Designing a minibinder against the chaperone SecB

The target is the preprotein translocase subunit SecB from Gammaproteobacteria, or possibly one domain of it.

Target sequence: MPTDLEKALSALTVHEIRLRRANIQLVDELEPVELKNQSMEVQGLRRIGKIKEISLKEGEEDWWEYNFFYTAGVRLVDKEKAGEPAVEIQATFNALYRSREKLESGPLKSFSDEHVGYHVWPYWREYVQSTCMRMGVAPIRIPLYRVSGKGD

The site consists mainly of β-strands, bordered by loops and short stretches of helix. It presents backbone hydrogen-bonding groups along with a mixture of charged, polar and nonpolar side chains.

The binder is a 92-residue miniprotein with this starting sequence: NEIERDAERIVRRYENDPNVDVRARKRGNEWEVVIRIRRGGREIIIRIKLFNLDGRDDDDELVIPLPRGRPRPADGDDPDDFWIEYEEEDDR

In silico complex, binder last:
């Protein structure tokens, strides 16, 4: 019998990854050289937010589209200050998939937990790299997406 | 909440189009918008369901540490071989 993930994998085809919105901040006191000479804690954010299920009926065909809102973030925090991050980059992506069938929440949850982040990650890594260049700060290198040994 | 605001925006997009009947309703933790478009004797029905996965809320922010990595030593010509390490070693 197919698992929830297997059901989603057999139905979903990636259509597009789009940037939906972003928030970018560099505090006024930071100069680029300071990142090399200060101890900063890196904090990350990864979250699946809302999902839009779009179904369309025209004539004889039904089809479904699933738009996953995926948010990734990174921020640099001075370990000796309890306050606002020195650098923060946060972006929400739309991961759009087409489906031949309607999917229930179980398959959608499994897919979002195991695949949506993986599909978004190259776009996130590129976004951070290019944004650091625009800000004049040393690149924050986002690691490759880890495919968990647990499958979570 | 964000899902409700999204549903309201969709309704406003179509509410003044005489060829479109748009309705939204809340169903449990979900919002559903149904858009019926009538053009030239044809009808297109678009259903948009807006929801969060169980136990998650758009207002929650999760801080998940990235794997520890370190910038390359002074001769940093191999960027793809390193994980980024962002904490200072404490004995220096």
């Amino acid at each position: 019998m197919p698992t929830d993930l297997e059901k989603a994998l057999s139905a979903l085809t990636v259509h597009e990854i789009r940037l939906r919105r972003a928030n970018i901040q560099l505090v006024d006191e930071l100069e680029p050289v300071e990142l090399k000479n200060q101890s900063m804690e890196v904090q990350g954010l990864r979250r699946i937010g809302k999902i839009k299920e779009i179904s369309l009926k025209e004539g004889e065909e039904d089809w479904w589209e699933y738009n996953f809102f995926y948010t990734a973030g990174v921020r640099l925090v001075d370990k000796e200050k309890a306050g606002e991050p020195a650098v923060e980059i946060q972006a929400t992506f739309n991961a759009l998939y087409r489906s031949r069938e309607k999917l229930e929440s179980g398959p959608l949850k499994s897919f979002s937990d195991e695949h949506v982040g993986y599909h978004v990650w190259p776009y996130w890594r590129e976004y951070v790299q290019s944004t650091c260049m625009r800000m004049g700060v040393a690149p924050i290198r986002i690691p490759l997406y880890r495919v968990s040994g647990k499958g979570d | 909440n964000e899902i409700e605001r999204d549903a309201e925006r969709i309704v406003r997009r179509y509410e003044n189009d005489p060829n479109v009947d748009v309705r939204a309703r809340k169903r449990g933790n979900e919002w559903e918008v149904v858009i019926r478009i009538r053009r030239g004797g044809r009808e297109i029905i678009i259903r948009i369901k807006l929801f969060n996965l169980d136990g998650r809320d758009d207002d929650d922010e999760l801080v998940i540490p990235l794997p520890r990595g370190r910038p390359r030593p002074a001769d940093g010509d191999d960027p793809d071989d390193f994980w980024i390490e962002y904490e200072e070693e404490d004995d220096r």

All structures and binding effects described here are predictions, and none has been measured. Each trial mutates the best design so far, called the parent. The first parent is the starting design, which cannot be placed on the target with confidence.

1. I44A, in the binder's third strand, leaves the predicted ranking about where it was. Alanine removes most of a branched nonpolar side chain. Neither version has a reliable position on the target, so there are no contacts to compare, and the parent is kept.

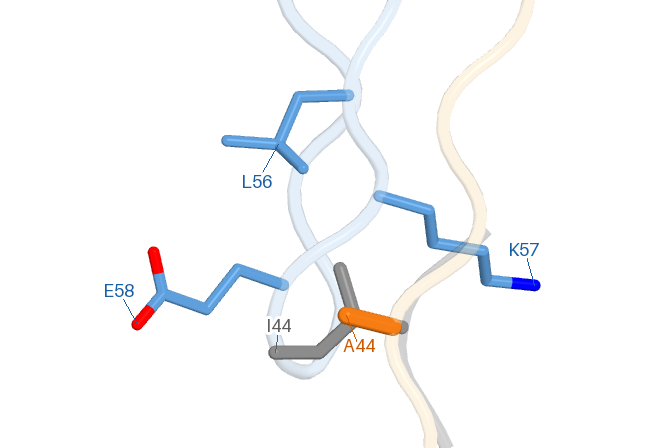
I44A is shown near target Leu56, Lys57 and Glu58, with the old side chain in gray, the new one in orange and target residues in blue. Here and below, any dashes link polar atoms that lie close in one sampled model; only those that persist from model to model count as bonds in the text.

2. E43Y+I64N comes out about level with the parent in the prediction. An acid in the third strand becomes aromatic, and a nonpolar loop residue becomes a small amide. The binding mode remains undefined, and neither mutation is carried forward.

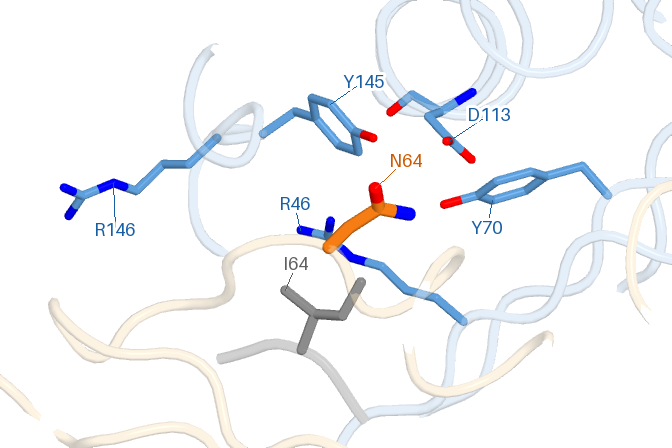
I64N is drawn with target Arg46, Tyr70, Asp113, Tyr145 and Arg146, the old binder superposed on the new pose.

3. R47K+E88Q has no appreciable predicted effect. The first mutation preserves a positive charge in the third strand, while the second neutralizes an acid in a loop near the C-terminus. These mild changes leave the placement uncertain, and the parent stands.

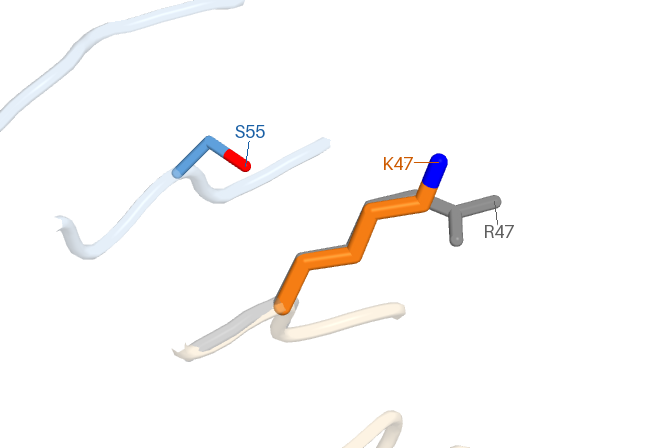
R47K appears beside target Ser55.

4. With I44K, predicted affinity is essentially unchanged. Lysine puts a long, charged side chain on the third strand, again without a dependable pose. Isoleucine stays, although a tie among such uncertain complexes says little about what the position prefers.

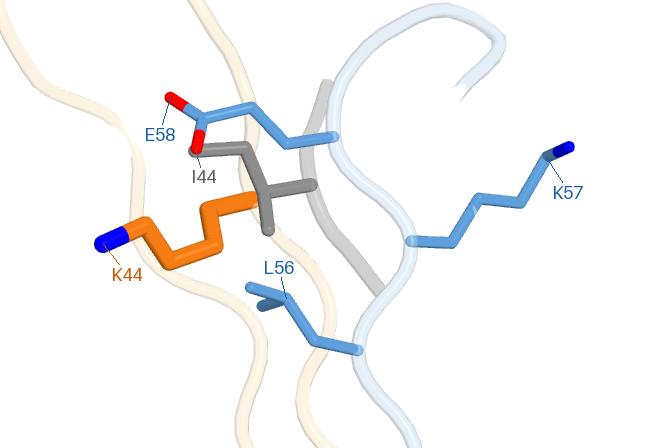
I44K is shown with target Leu56, Lys57 and Glu58.

5. E87R ranks about the same as the parent. Reversing this charge in the binder's fifth strand yields no well-defined complex, and the mutation is dropped.

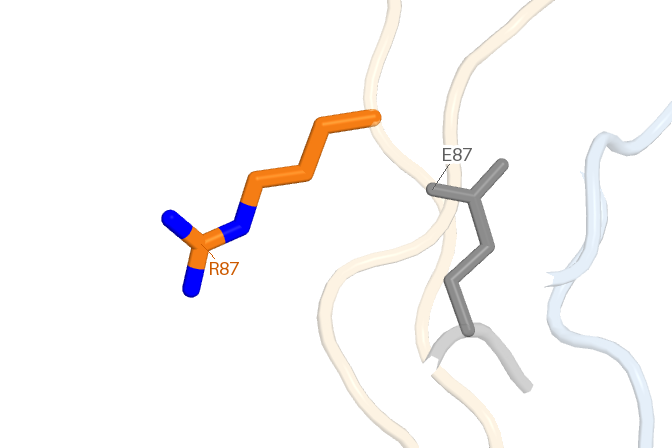
E87R is shown with the old binder superposed on the new pose and no target residue near enough to draw.

6. For L50K, the predicted effect is negative. A charge replaces a nonpolar side chain in the third strand, which might disturb the binder's own packing or a surface useful for binding. Neither design is reliably docked, so contacts cannot explain the result. Leucine is retained.

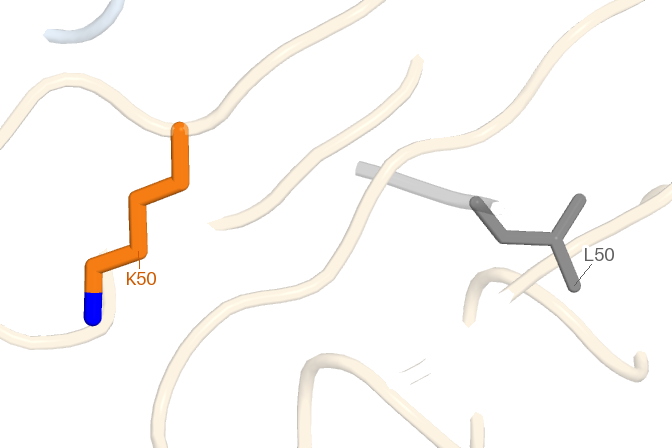
L50K is shown with the old binder overlaid on the new pose and no target residue within drawing range.

7. I64W comes out ahead in the prediction. The binder now takes a definite position, with the loop tryptophan lying against target Gln43, Gly44, Leu45, Gly73, Val74 and Arg75, and a backbone hydrogen bond linking it to Arg75. Glycines have no side chain and can leave a shallow hollow on a sheet. A broad, flat indole plausibly fills such a space better than isoleucine, anchoring the complex. This variant becomes the parent.

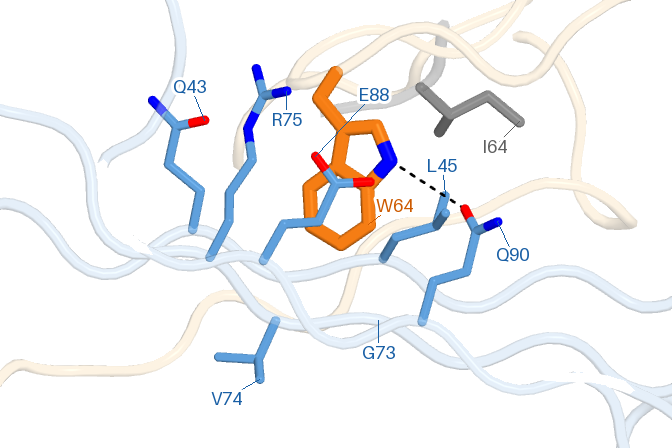
I64W is drawn among target Gln43, Leu45, Gly73, Val74 and Arg75, the old binder superposed on the new pose.

8. I45T makes little difference to predicted affinity. The pose shifts, but this third-strand residue keeps its main-chain hydrogen bond to the main chain of target Lys57. Such pairing does not directly involve the side chain, which may explain the tolerance. The parent is unchanged.

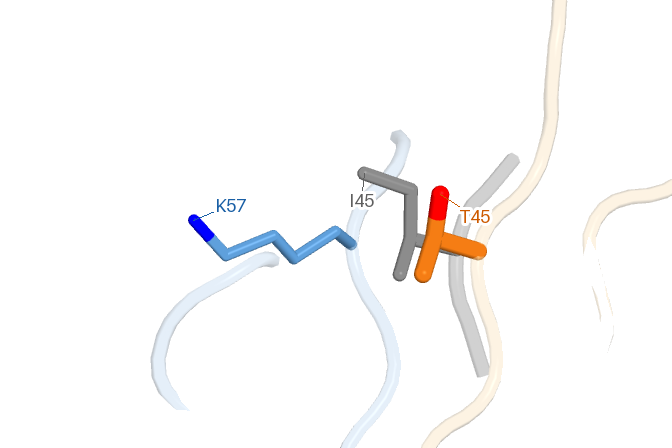
I45T appears next to target Lys57.

9. I45D+R47L ranks roughly even with the parent. Binder positions 45 and 47 still pair through their backbones with target Lys57 and Ser55, respectively. The pose shifts, and binder Ile3 comes against target Lys50. Strand pairing thus survives considerable changes in side-chain chemistry, but neither mutation is adopted.

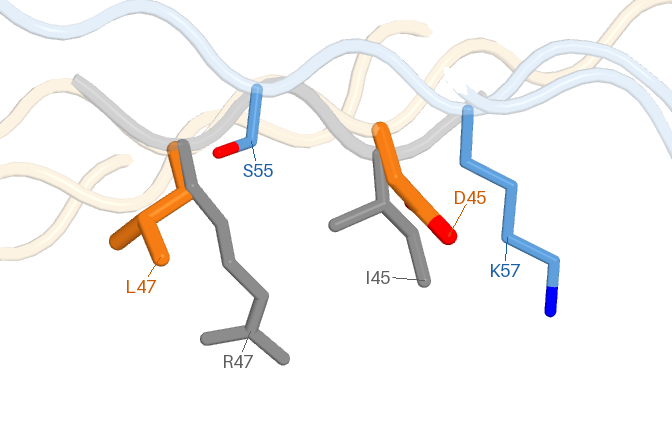
I45D+R47L is shown with target Ser55 and Lys57.

10. The predicted effect of W83L is about neutral. In the parent, this fifth-strand tryptophan rests on target Gly44, whereas leucine only grazes target Val42, Arg141 and Pro143. Elsewhere, binder Ile48 gains packing with target Ile54, and binder Pro65 with target Gly44, which may offset the loss of the ring. Trp83 stays.

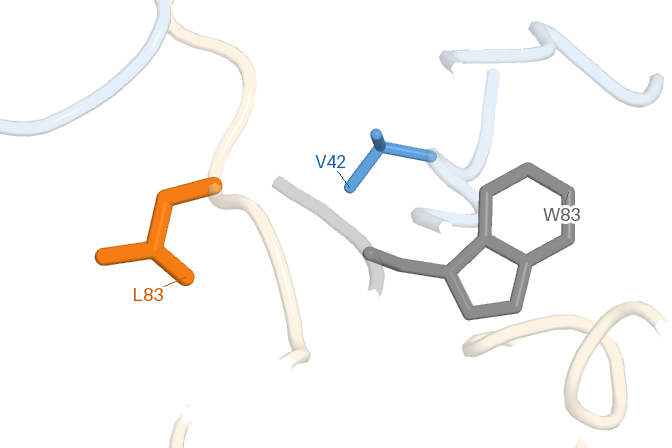
W83L is drawn near target Val42, the old binder overlaid on the new pose.

11. With W64L, predicted affinity falls. The tryptophan's contacts around target Gly44 and Gly73 give way to a complex with no trustworthy orientation. Since neither leucine nor isoleucine supports a defined pose here, hydrophobicity alone seems insufficient, and the size and flatness of the indole probably matter. The parent keeps Trp64.

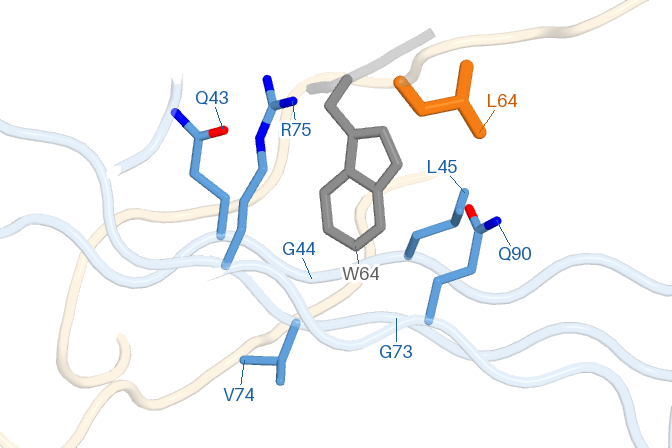
W64L is shown with target Gln43 to Leu45, Gly73 to Arg75 and Gln90, the variant superposed on the earlier design's pose.

12. I84F finishes about level in the prediction. Isoleucine in the fifth strand touches target Trp121, while phenylalanine lies among target Met40, Leu76, Ala138 and Ile140 and pairs its backbone with those of Pro139 and Arg141. Binder Ile48, Pro65 and Gly69 also gain contacts with target Ile54, Gly44 and Val42, respectively. The contacts do not explain why this apparently richer interface ranks no better. The mutation is set aside.

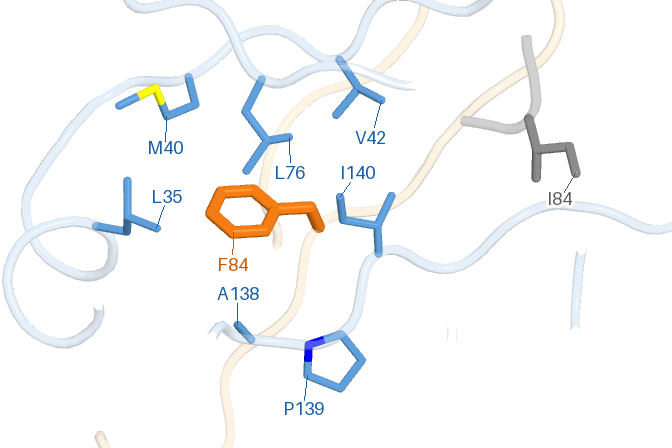
I84F is drawn with target Met40, Leu76, Ala138, Pro139 and Ile140, the old binder superposed on the new pose.

13. Predicted affinity rises with P67L. The loop proline has no persistent contact, but leucine packs along target Val42, Gln43 and Gly44 and forms a main-chain hydrogen bond with Val42. Proline lacks an amide hydrogen and restricts the backbone, so replacing it probably helps the loop pair with the target strand while adding nonpolar surface. Binder Ile3 also meets target Lys50, and binder Ile84 pairs with target Arg141, although the salt bridge from binder Arg42 to target Glu58 is lost. The mutation joins I64W in the parent.

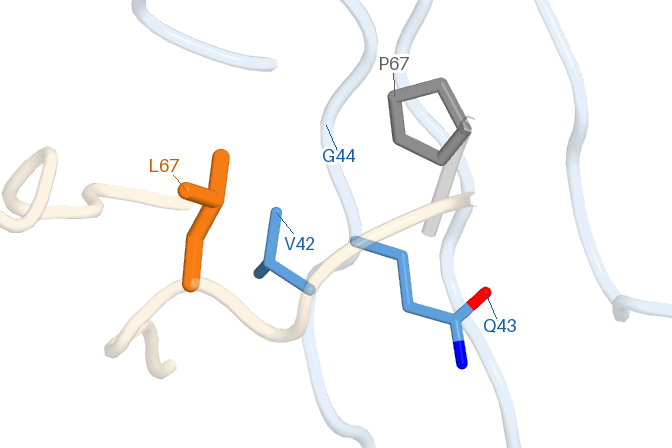
P67L is shown along target Val42, Gln43 and Gly44, the old binder overlaid on the new pose.

14. K49A+L66K+E88W ranks better than the parent. In the third strand, Ala49 keeps backbone pairing with target Glu53, giving up lysine's packing and salt bridge there but also its unfavorable proximity to target Lys102. In the loop, Lys66 lies against target Glu41 as leucine did, and approaches the like charge of target Lys79. Binder Trp88 trades glutamate's salt bridge to target Arg46 for packing against that arginine and target Trp121, both suitable partners for an aromatic ring. Elsewhere, binder Asp6 forms a salt bridge with target Lys52, and binder Tyr86 reaches target Val74. Binder Asn52 loses contact with target Lys50, and binder Arg56 is no longer near target Arg47. Added packing and relief of repulsion may both contribute, but no single mutation can be credited. All three are carried forward.

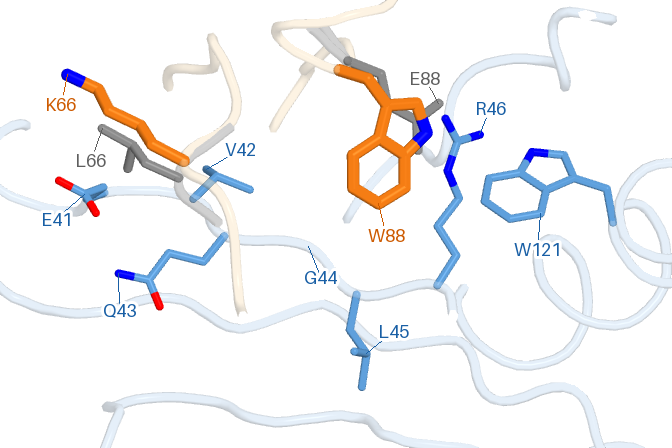
E88W and L66K are shown with target Glu41 to Arg46 and Trp121.

15. P65D+K66D has a positive predicted effect. Binder Asp65 preserves proline's main-chain hydrogen bond with target Gly44. Binder Asp66 hydrogen-bonds to target Gln43 and removes the repulsion with target Lys79, though it now sits near the like charge of target Glu41. Binder Asn52 regains its contact with target Lys50. The new hydrogen bond or a less constrained loop may outweigh the opposing acids, but the two mutations are not tested separately. Both enter the parent.

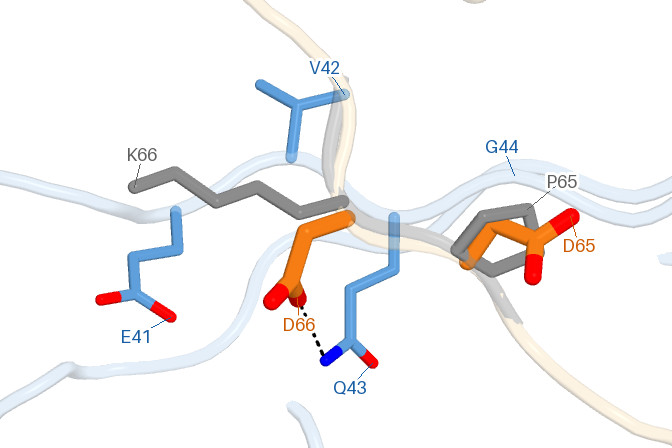
K66D and P65D appear beside target Glu41, Val42, Gln43 and Gly44.

16. F82Y+E87Y leaves predicted affinity much as it was. In the fifth strand, Phe82 contacts target Leu35, Lys36 and Ala138. Tyrosine loses Leu35 but adds a hydrogen bond to the backbone of Lys36, perhaps an even exchange. Binder Glu87 has no lasting partner, and Tyr87 merely brushes target Pro143. Neither mutation is kept.

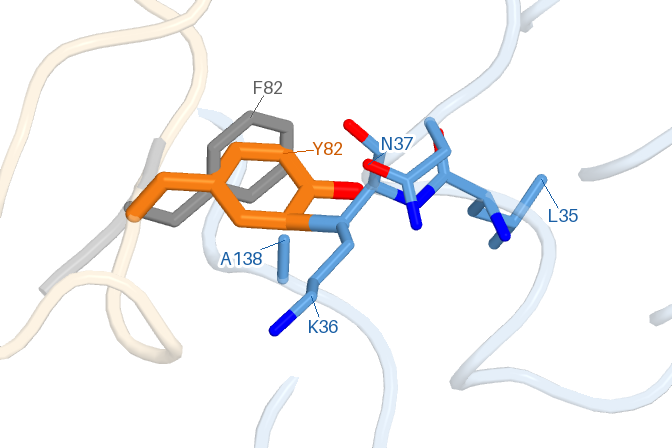
F82Y is shown with target Leu35, Lys36, Asn37 and Ala138.

17. W88L ranks on a par with the parent. Tryptophan here covers target Gly44, Arg46 and Trp121, of which leucine retains only Trp121. The salt bridge from binder Arg42 to target Glu58, present again in the parent, disappears, as does packing between binder Tyr86 and target Ile140. The tie suggests that nonpolar contact with Trp121 may be enough at this position. The parent keeps Trp88.

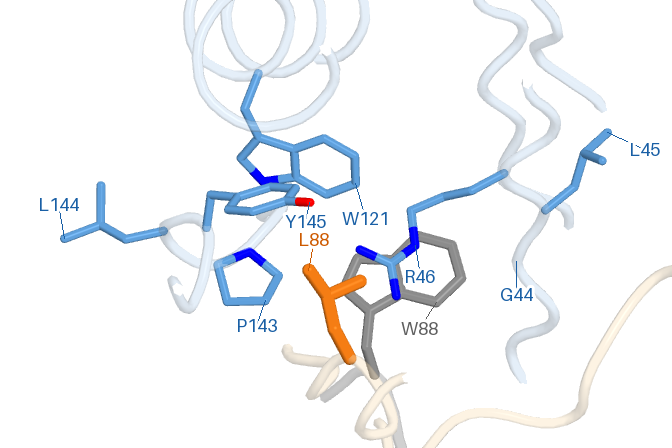
W88L is drawn with target Gly44 to Arg46, Trp121 and Pro143 to Tyr145.

The best design is the product of trial 15, which differs from the start by K49A+I64W+P65D+L66D+P67L+E88W. It ranks far better than the starting design, and its interface is predicted with confidence.

Final sequence: NEIERDAERIVRRYENDPNVDVRARKRGNEWEVVIRIRRGGREIIIRIALFNLDGRDDDDELVWDDLRGRPRPADGDDPDDFWIEYEWEDDR

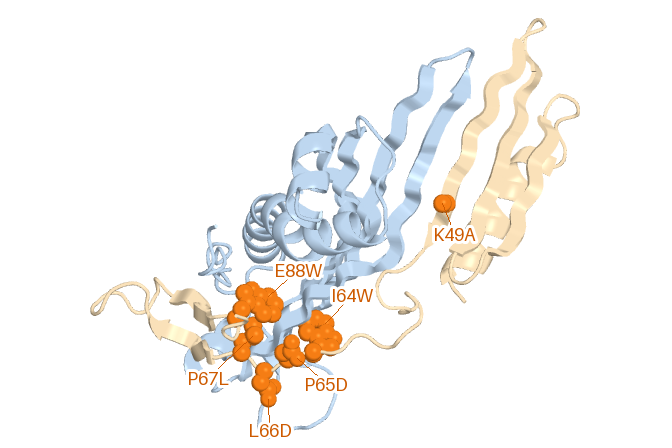
The whole final complex is shown with the target in pale blue, the binder in pale orange and the side chains that differ from the start as orange spheres.

The predictions favor, most clearly, a tryptophan at binder position 64, laid over target Gly44 and Gly73. They also favor an adjoining loop that pairs with the backbone of target Val42 and Gly44, with leucine rather than proline at 67 and, taken together, aspartates at 65 and 66.

The binder's third strand pairs with the target through positions 45, 47, 49 and 51, and the first three keep that pairing when their side chains change. In the final model, nonpolar binder residues 44, 46, 48 and 50 pack along this stretch, while binder Glu2 and Asp6 meet target lysines. On the fifth strand, aromatic or aliphatic residues at 82, 83, 84 and 86 cover the target loop from Ala138 to Pro143, and none of the substitutions tried there improves the ranking. Position 88 accepts either tryptophan or leucine against target Trp121.

The choices to avoid are an aliphatic side chain at 64, proline at 67 and, on less certain structural grounds, lysine at 50.